# Nanobody side chains at the surface of a calycin-like protein

The target is a calycin-like protein from Petromyces alliaceus.

Target sequence: MAHPAEIQLSNLSGSWLMDKTKSDDLDAVLKLQGIGWLMRKTINASSVTLNFTQSEELDSSTNELVQCVTMQQALVGGIKGAPQKTSLNWTDSRYNDPVFGSGTVRSCFVKGVKTSSGKVQPDLINTVELKGERGPGDEKFLAQGVVVDTRIETTEQYLGKAFLQGFLQSTDYGWATEQLWALEEVDGNVCLTRKIVVTKGGSTEVARLVYRYAS

Starting nanobody, numbered sequentially along the chain: QVQLQESGGGLVQAGGSLRLSCAASERSISNYAMGWFRQAPGREREFLAQISSDGDSTYYAESVKDRTTISRDNAKNTVYLEMNNLNADDTGIYFCAAIILSPLGLVGLKTYWGQGTQVTVSS

Predicted structure:
Amino acid sequence: MAHPAEIQLSNLSGSWLMDKTKSDDLDAVLKLQGIGWLMRKTINASSVTLNFTQSEELDSSTNELVQCVTMQQALVGGIKGAPQKTSLNWTDSRYNDPVFGSGTVRSCFVKGVKTSSGKVQPDLINTVELKGERGPGDEKFLAQGVVVDTRIETTEQYLGKAFLQGFLQSTDYGWATEQLWALEEVDGNVCLTRKIVVTKGGSTEVARLVYRYAS
Amino acid sequence: QVQLQESGGGLVQAGGSLRLSCAASERSISNYAMGWFRQAPGREREFLAQISSDGDSTYYAESVKDRTTISRDNAKNTVYLEMNNLNADDTGIYFCAAIILSPLGLVGLKTYWGQGTQVTVSS
């Protein structure tokens, strides 16, 4: 189902369904994050839906409006996670999660830079000081250019919010994950993609997920 | 953390019915999806039934869906399993589970298990 032309990363509101045929296998990433075999099997057998709501809220500490994204994940059979709201100002928010323990999350929009091939590359925020290091191939994986929605002119305004970069750091379990979201063409359709890099104790696992607009 | 205690097990005649309760404590179950699982001797624990936190959605394993009902009473902090037309293959330990999905990172599930209650089906 094609998403409305008004949908951009600056307004993802709606429901998005994981396309398992175009997504990488999550098993290695989930295993590195400490998810047990039975639960990984359950996740791999299920349909995953993301429900987004975006809002603007006054940040009491800076007295400025801050863009926020709220995401709720759901699996088949009515298993839903609590909605998680994140301010898109690259400022740490704490989480205390019954599955992943305690840690911090930060996110923000990242601008796109148009290349000579017509693809758009993310101008990634450097996270080496936060997680210690980026693996040899991780920067290439995250920074690869994408084909954005060809129905939309790639103006400076559009490119300014072409990507969403997230960084999560576990306090309890020692992993960190860097994620990059984009709206890009996949096999002729505009999809929401999510590139994931998880590191723990010198090990790295990566996955690229593809979600289709459902409503 | 939520604590779960099953009751209602015991010896049942083949063709009879099973009615189990799972009482929760330390936490309200109103925010958890709840499930029932069982483990027969020498076999892996298997899924039977699941109910959403608000009770509006249920999901059953294909092998038992025509004879099984899961329900919940959030005011009593309790979840129930009814299963009819029992046979010897239904013998095992039955476990209640509270299931939570992480909103963070990738999809993550955690399950809090009860102690289990033995059900034995005699011919």

All structures and binding effects here are computed predictions, not measurements.

## Trial 1

With S57D+S102R+G108R, the binder is predicted to bind far less strongly than the starting design, and no reliable pose emerges. In CDR3, S102 normally hydrogen-bonds to target Q73 and D97 beside V99 and F100, while G108 grazes a hydrophobic patch. Two long, charged arginines plausibly overcrowd these sites. S57, in CDR2, has no steady contact to lose.

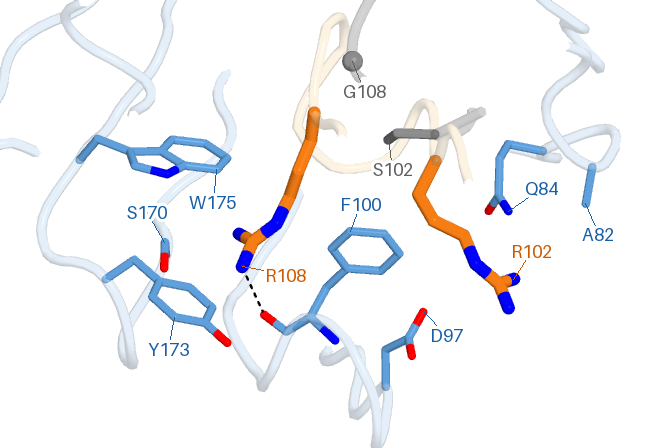
S102R and G108R near target D97, F100 and W175, with old side chains gray, new ones orange and target residues blue. Throughout, dashed lines are the polar contacts of just the one model drawn; only those that persist from model to model count as bonds in the text.

## Trial 2

Swapping in Q50E+G108K+L109A is expected to leave a much weaker binder, with no dependable pose. Q50, in CDR2, hydrogen-bonds to the backbone of target G77, and L109 rests on target M39, T42, I43 and L75. Alanine would give up much of that hydrophobic cover, while the other swaps bring charge into the interface.

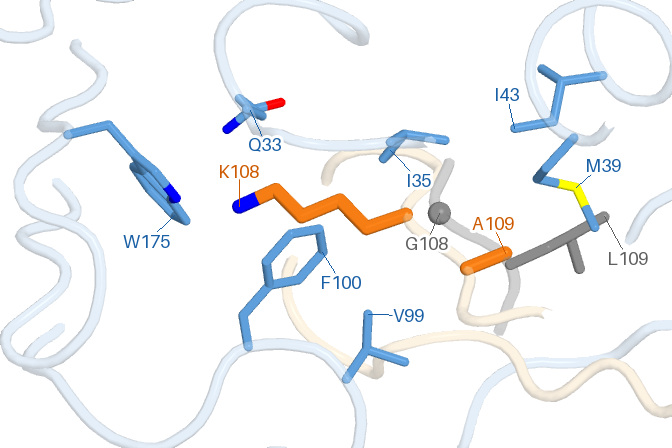
L109A and G108K near target I35, M39, I43 and F100.

## Trial 3

The I99D+S102G+P103A variant is predicted to bind far less avidly, and the model cannot place it convincingly. Aspartate puts a charge where binder I99 meets target I79, and glycine removes the S102 hydroxyl that bonds to target D97. Losing the neighboring proline may also loosen CDR3.

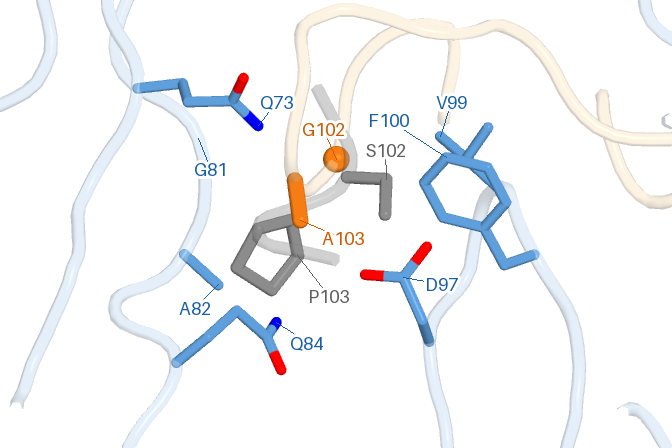
S102G and P103A near target Q73, A82 and D97.

## Trial 4

For N31D+V107L+T111Q, the predicted change in binding is an increase. L107 keeps the valine's contacts with target I43 and V48, trading L75 for Q73. Q111 settles onto target M39, which threonine only brushed, and D31 in CDR1 stays clear of the target. Meanwhile, binder L106 leaves target I196 for F100, L168 and W175. Better packing along CDR3 is a reasonable explanation, though no single swap can claim it. This becomes the working design.

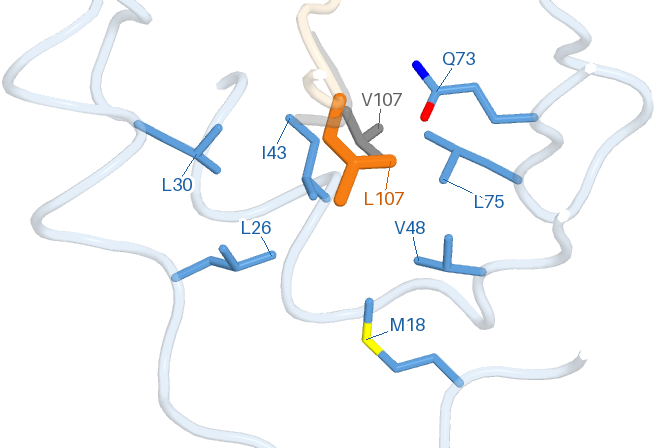
V107L among target I43, V48, Q73 and L75.

## Trial 5

Given G105A+L109I, the binder is predicted to bind less strongly than the working design. A105 preserves the backbone hydrogen bond to target R194, but I109 holds only target M39 and I43, losing T42 and L75. Binder S102 also loses its bond to target Q73. Isoleucine branches closer to the backbone than leucine and may fit this patch less well.

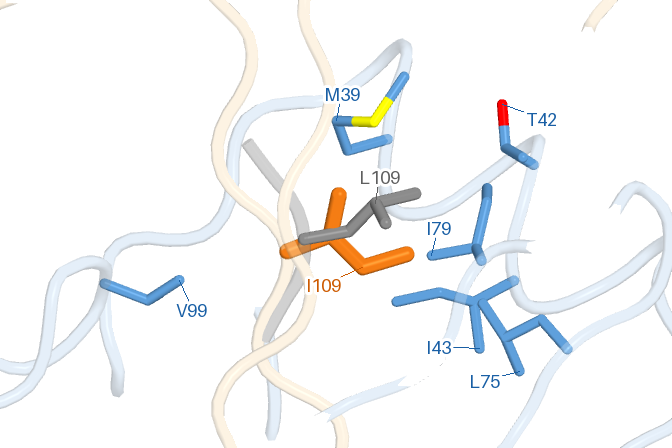
L109I beside target M39, T42, I43 and L75.

## Trial 6

Introducing S102Y+L107S should leave a much weaker binder, according to a prediction that yields no trustworthy pose. Tyrosine puts a large ring in the serine's place beside target D97, while serine at binder position 107 withdraws hydrophobic bulk from target I43 and V48. Either could unsettle the loop.

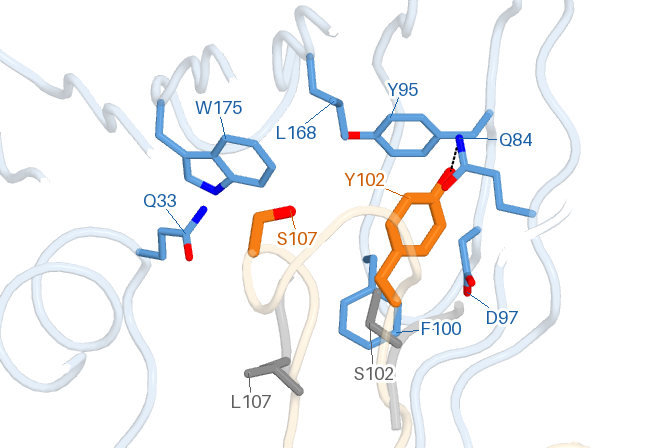
S102Y and L107S with target Y95, D97 and F100.

## Trial 7

The P103Y+L107K+G108R variant is expected to bind far less avidly, and no clear binding geometry emerges. A ring replaces the compact proline against target A82, and two positive charges enter largely hydrophobic surroundings, by target I43 and V48 and by I35, V99 and F100. Burying them would probably be costly.

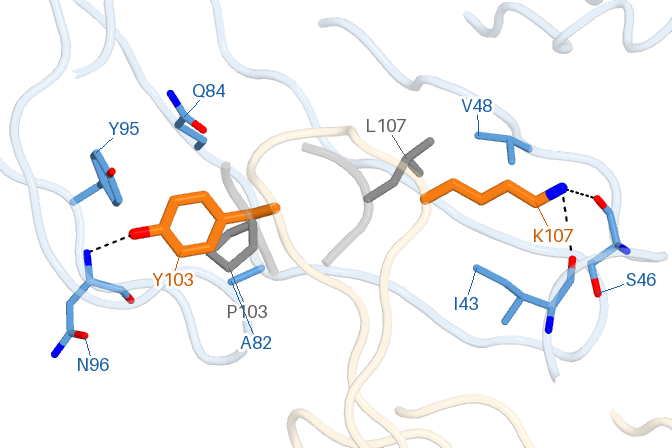
P103Y and L107K near target I43, V48 and A82.

## Trial 8

For Y59H+S102A+L106F, the computed effect on binding is a large decrease. A102 loses the hydrogen bond to target D97 and the contact with V99, and H59 in CDR2 keeps target G77 but loses G78. F106 retains target F100 and W175, exchanges L168 for Q33, and gains a backbone bond to Q73. The pose shifts, and binder G105 lets go of target R194. The new contacts apparently cannot repay these losses.

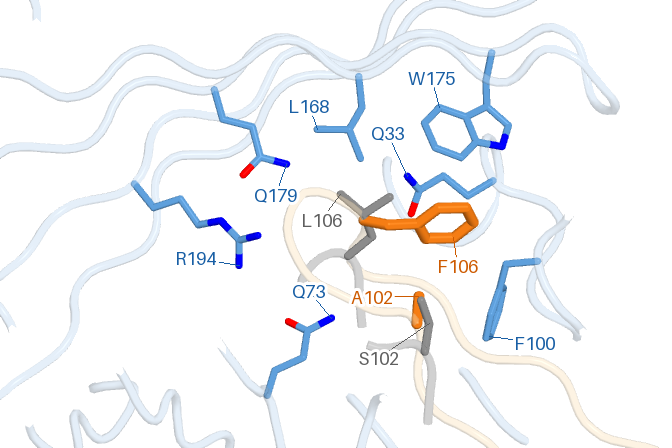
L106F and S102A near target Q33, Q73, F100 and W175.

## Trial 9

Edited by Q50R+L101V, the binder is predicted to bind far less strongly. R50 keeps the bond to target G77 and adds packing there and on I79. L101 spans target Q73, A74, L75, I79, K80 and G81, but the shorter valine reaches only the last three. Losing the strand residues looks the likelier cause, although the arginine's charge may contribute.

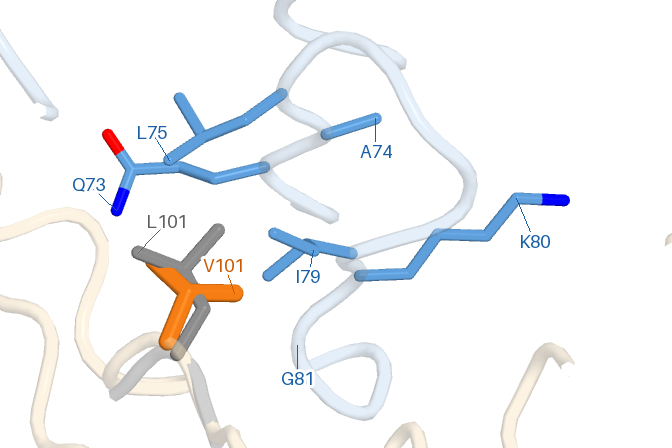
L101V beside target Q73, A74, L75 and I79 to G81.

## Trial 10

Swapping in I100V+L107A+Q111V is expected to leave a weaker binder. Binder V100 and V111 still touch target P98 and M39, respectively. A107 gains a backbone bond to target Q73 but no longer reaches I43 or V48, probably leaving a hydrophobic cavity. Binder L106 also loses target L168 and W175, and Q50 loses its bond to G77. A new salt bridge from framework E44 to target K41 does not appear to compensate.

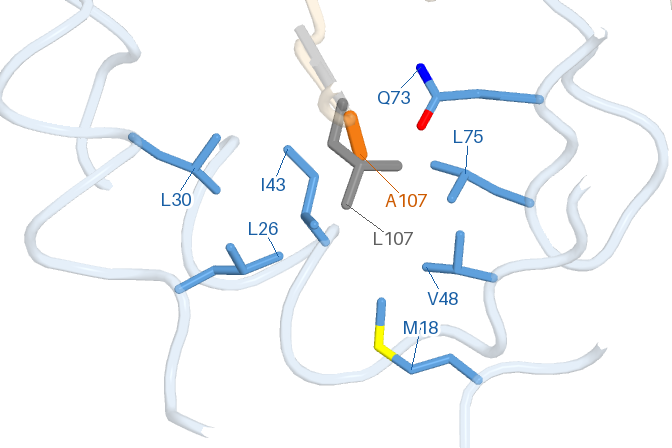
L107A among target I43, V48 and Q73.

## Trial 11

The L106T+L107Y+Q111V variant is predicted to bind less avidly than the working design. Y107 extends to target M18, L26 and L50 and hydrogen-bonds to R194 and Y211, while V111 stays on target M39. T106 bonds to target Q33 but abandons F100, L168 and W175. That lost hydrophobic packing may outweigh the tyrosine's reach, or the ring itself may be a strained fit.

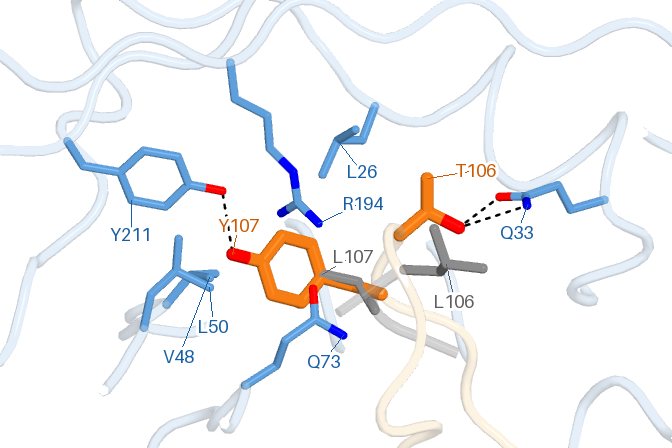
L107Y and L106T near target L26, Q33, R194 and Y211.

## Trial 12

For S52L+S102L+Q111L, predicted binding drops steeply, with no well-defined pose. Leucines replace a small CDR2 serine against target G78, the serine bonded to target D97, and the glutamine on target M39. At binder position 102, leucine adds bulk and offers the aspartate no hydrogen-bond partner, a plausible liability.

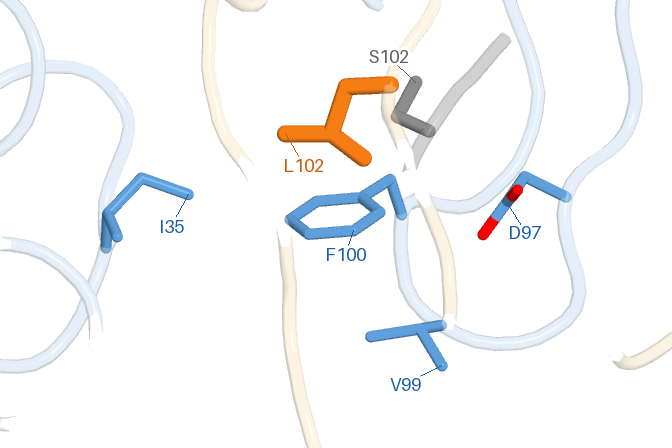
S102L near target I35, D97, V99 and F100.

## Trial 13

With Y59H+L101T+S102N, the binder is predicted to bind less strongly. H59 makes no lasting contact where tyrosine lay on target G77 and G78. T101 hydrogen-bonds to target Q73 but loses A74 and G81. N102 stays against target D97, V99 and F100 without either of the serine's hydrogen bonds, suggesting that polarity is not enough without the right geometry.

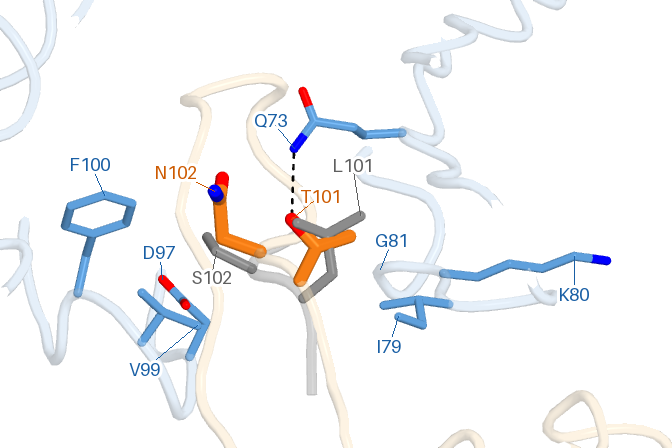
L101T and S102N near target Q73, I79, D97 and F100.

## Trial 14

Swapping in L104H+G108W is expected to leave a weaker binder. H104 keeps target Y95 and D97, now bonding to the latter, and trades F100 for Q84 and L168. W108 bonds to target Q33 and covers G34, I35, F100 and W175. Binder L106, however, moves off target F100, L168 and W175 toward Q33 and I196. The tryptophan may simply displace a well-placed neighbor.

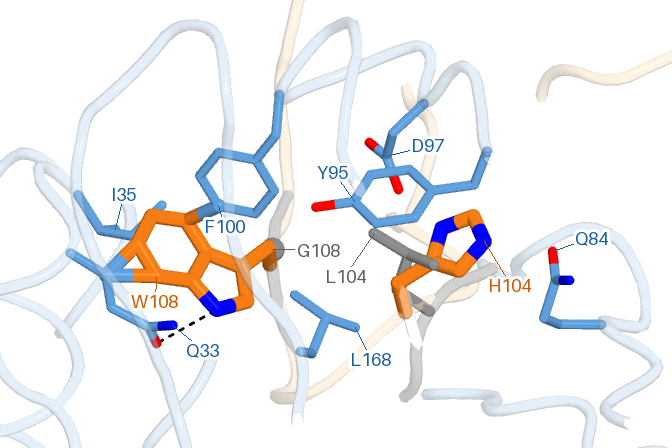
L104H and G108W near target Q33, Y95, D97 and F100.

## Trial 15

The L106Y+L109N+Y112H variant is expected to bind far less avidly, and no convincing pose is found. Tyrosine brings extra bulk and a hydroxyl to the site by target F100 and W175, while asparagine puts a polar amide on the patch around target M39 and I43. Both seem likelier causes than the swap of binder Y112, which only skims target P98.

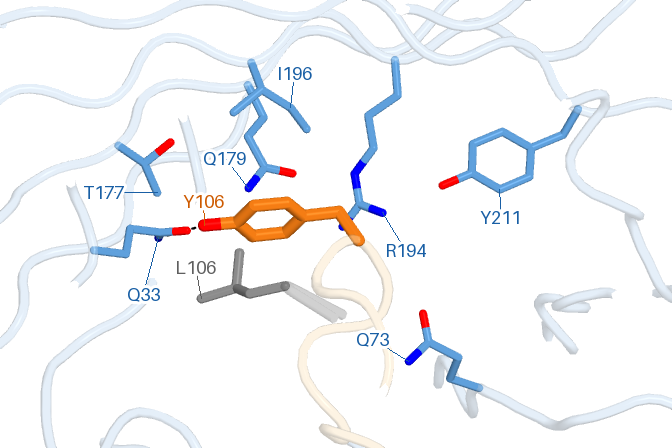
L106Y near target Q33, Q73, R194 and I196.

## Trial 16

For I99T+L106I, the computed change in binding is an increase. Binder T99 keeps the contact with target I79. I106 holds target F100 and W175, gives up L168 and gains a backbone hydrogen bond to Q73. Isoleucine may seat the loop better, but F106 and A107 made such a bond in variants predicted to be weaker, so the contacts do not fully explain the gain. Both swaps join the working design.

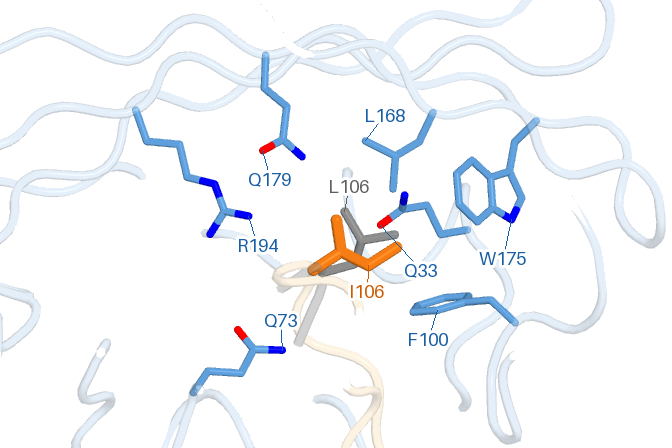
L106I among target Q73, F100, L168 and W175.

## What the predictions favor

The best design carries N31D+I99T+L106I+V107L+T111Q and is predicted to bind far more strongly than the start, with moderate confidence in its interface.

Final sequence: QVQLQESGGGLVQAGGSLRLSCAASERSISDYAMGWFRQAPGREREFLAQISSDGDSTYYAESVKDRTTISRDNAKNTVYLEMNNLNADDTGIYFCAATILSPLGILGLKQYWGQGTQVTVSS

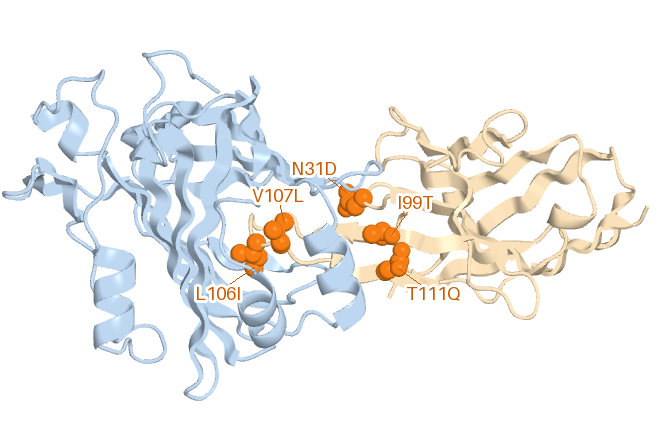
The whole final complex, with the target pale blue, the binder pale orange and side chains that differ from the start as orange spheres.

The predictions favor a CDR3 that presents medium-sized aliphatic side chains: L101 across target Q73 to L75 and I79 to G81, L104 on target Y95, I106 on target F100 and W175, L107 on target I43 and V48, and L109 on target M39, T42, I43 and L75. Between them they favor compact residues, with S102 bonding to target Q73 and D97, P103 against target A82, G105 bonding to target R194, and glycine at position 108. CDR2 supports this through Q50, S52 and Y59 on target G77 and G78, and a salt bridge from D54 to target K80.

Swaps are always tested in combination, so the cautions are inferences. The predictions argue against replacing S102, adding bulk or charge at binder position 108, putting rings at 106, and shortening or adding polarity to the leucines at 101, 107 and 109. Extra contacts seem to count for little when they disturb the loop's existing fit.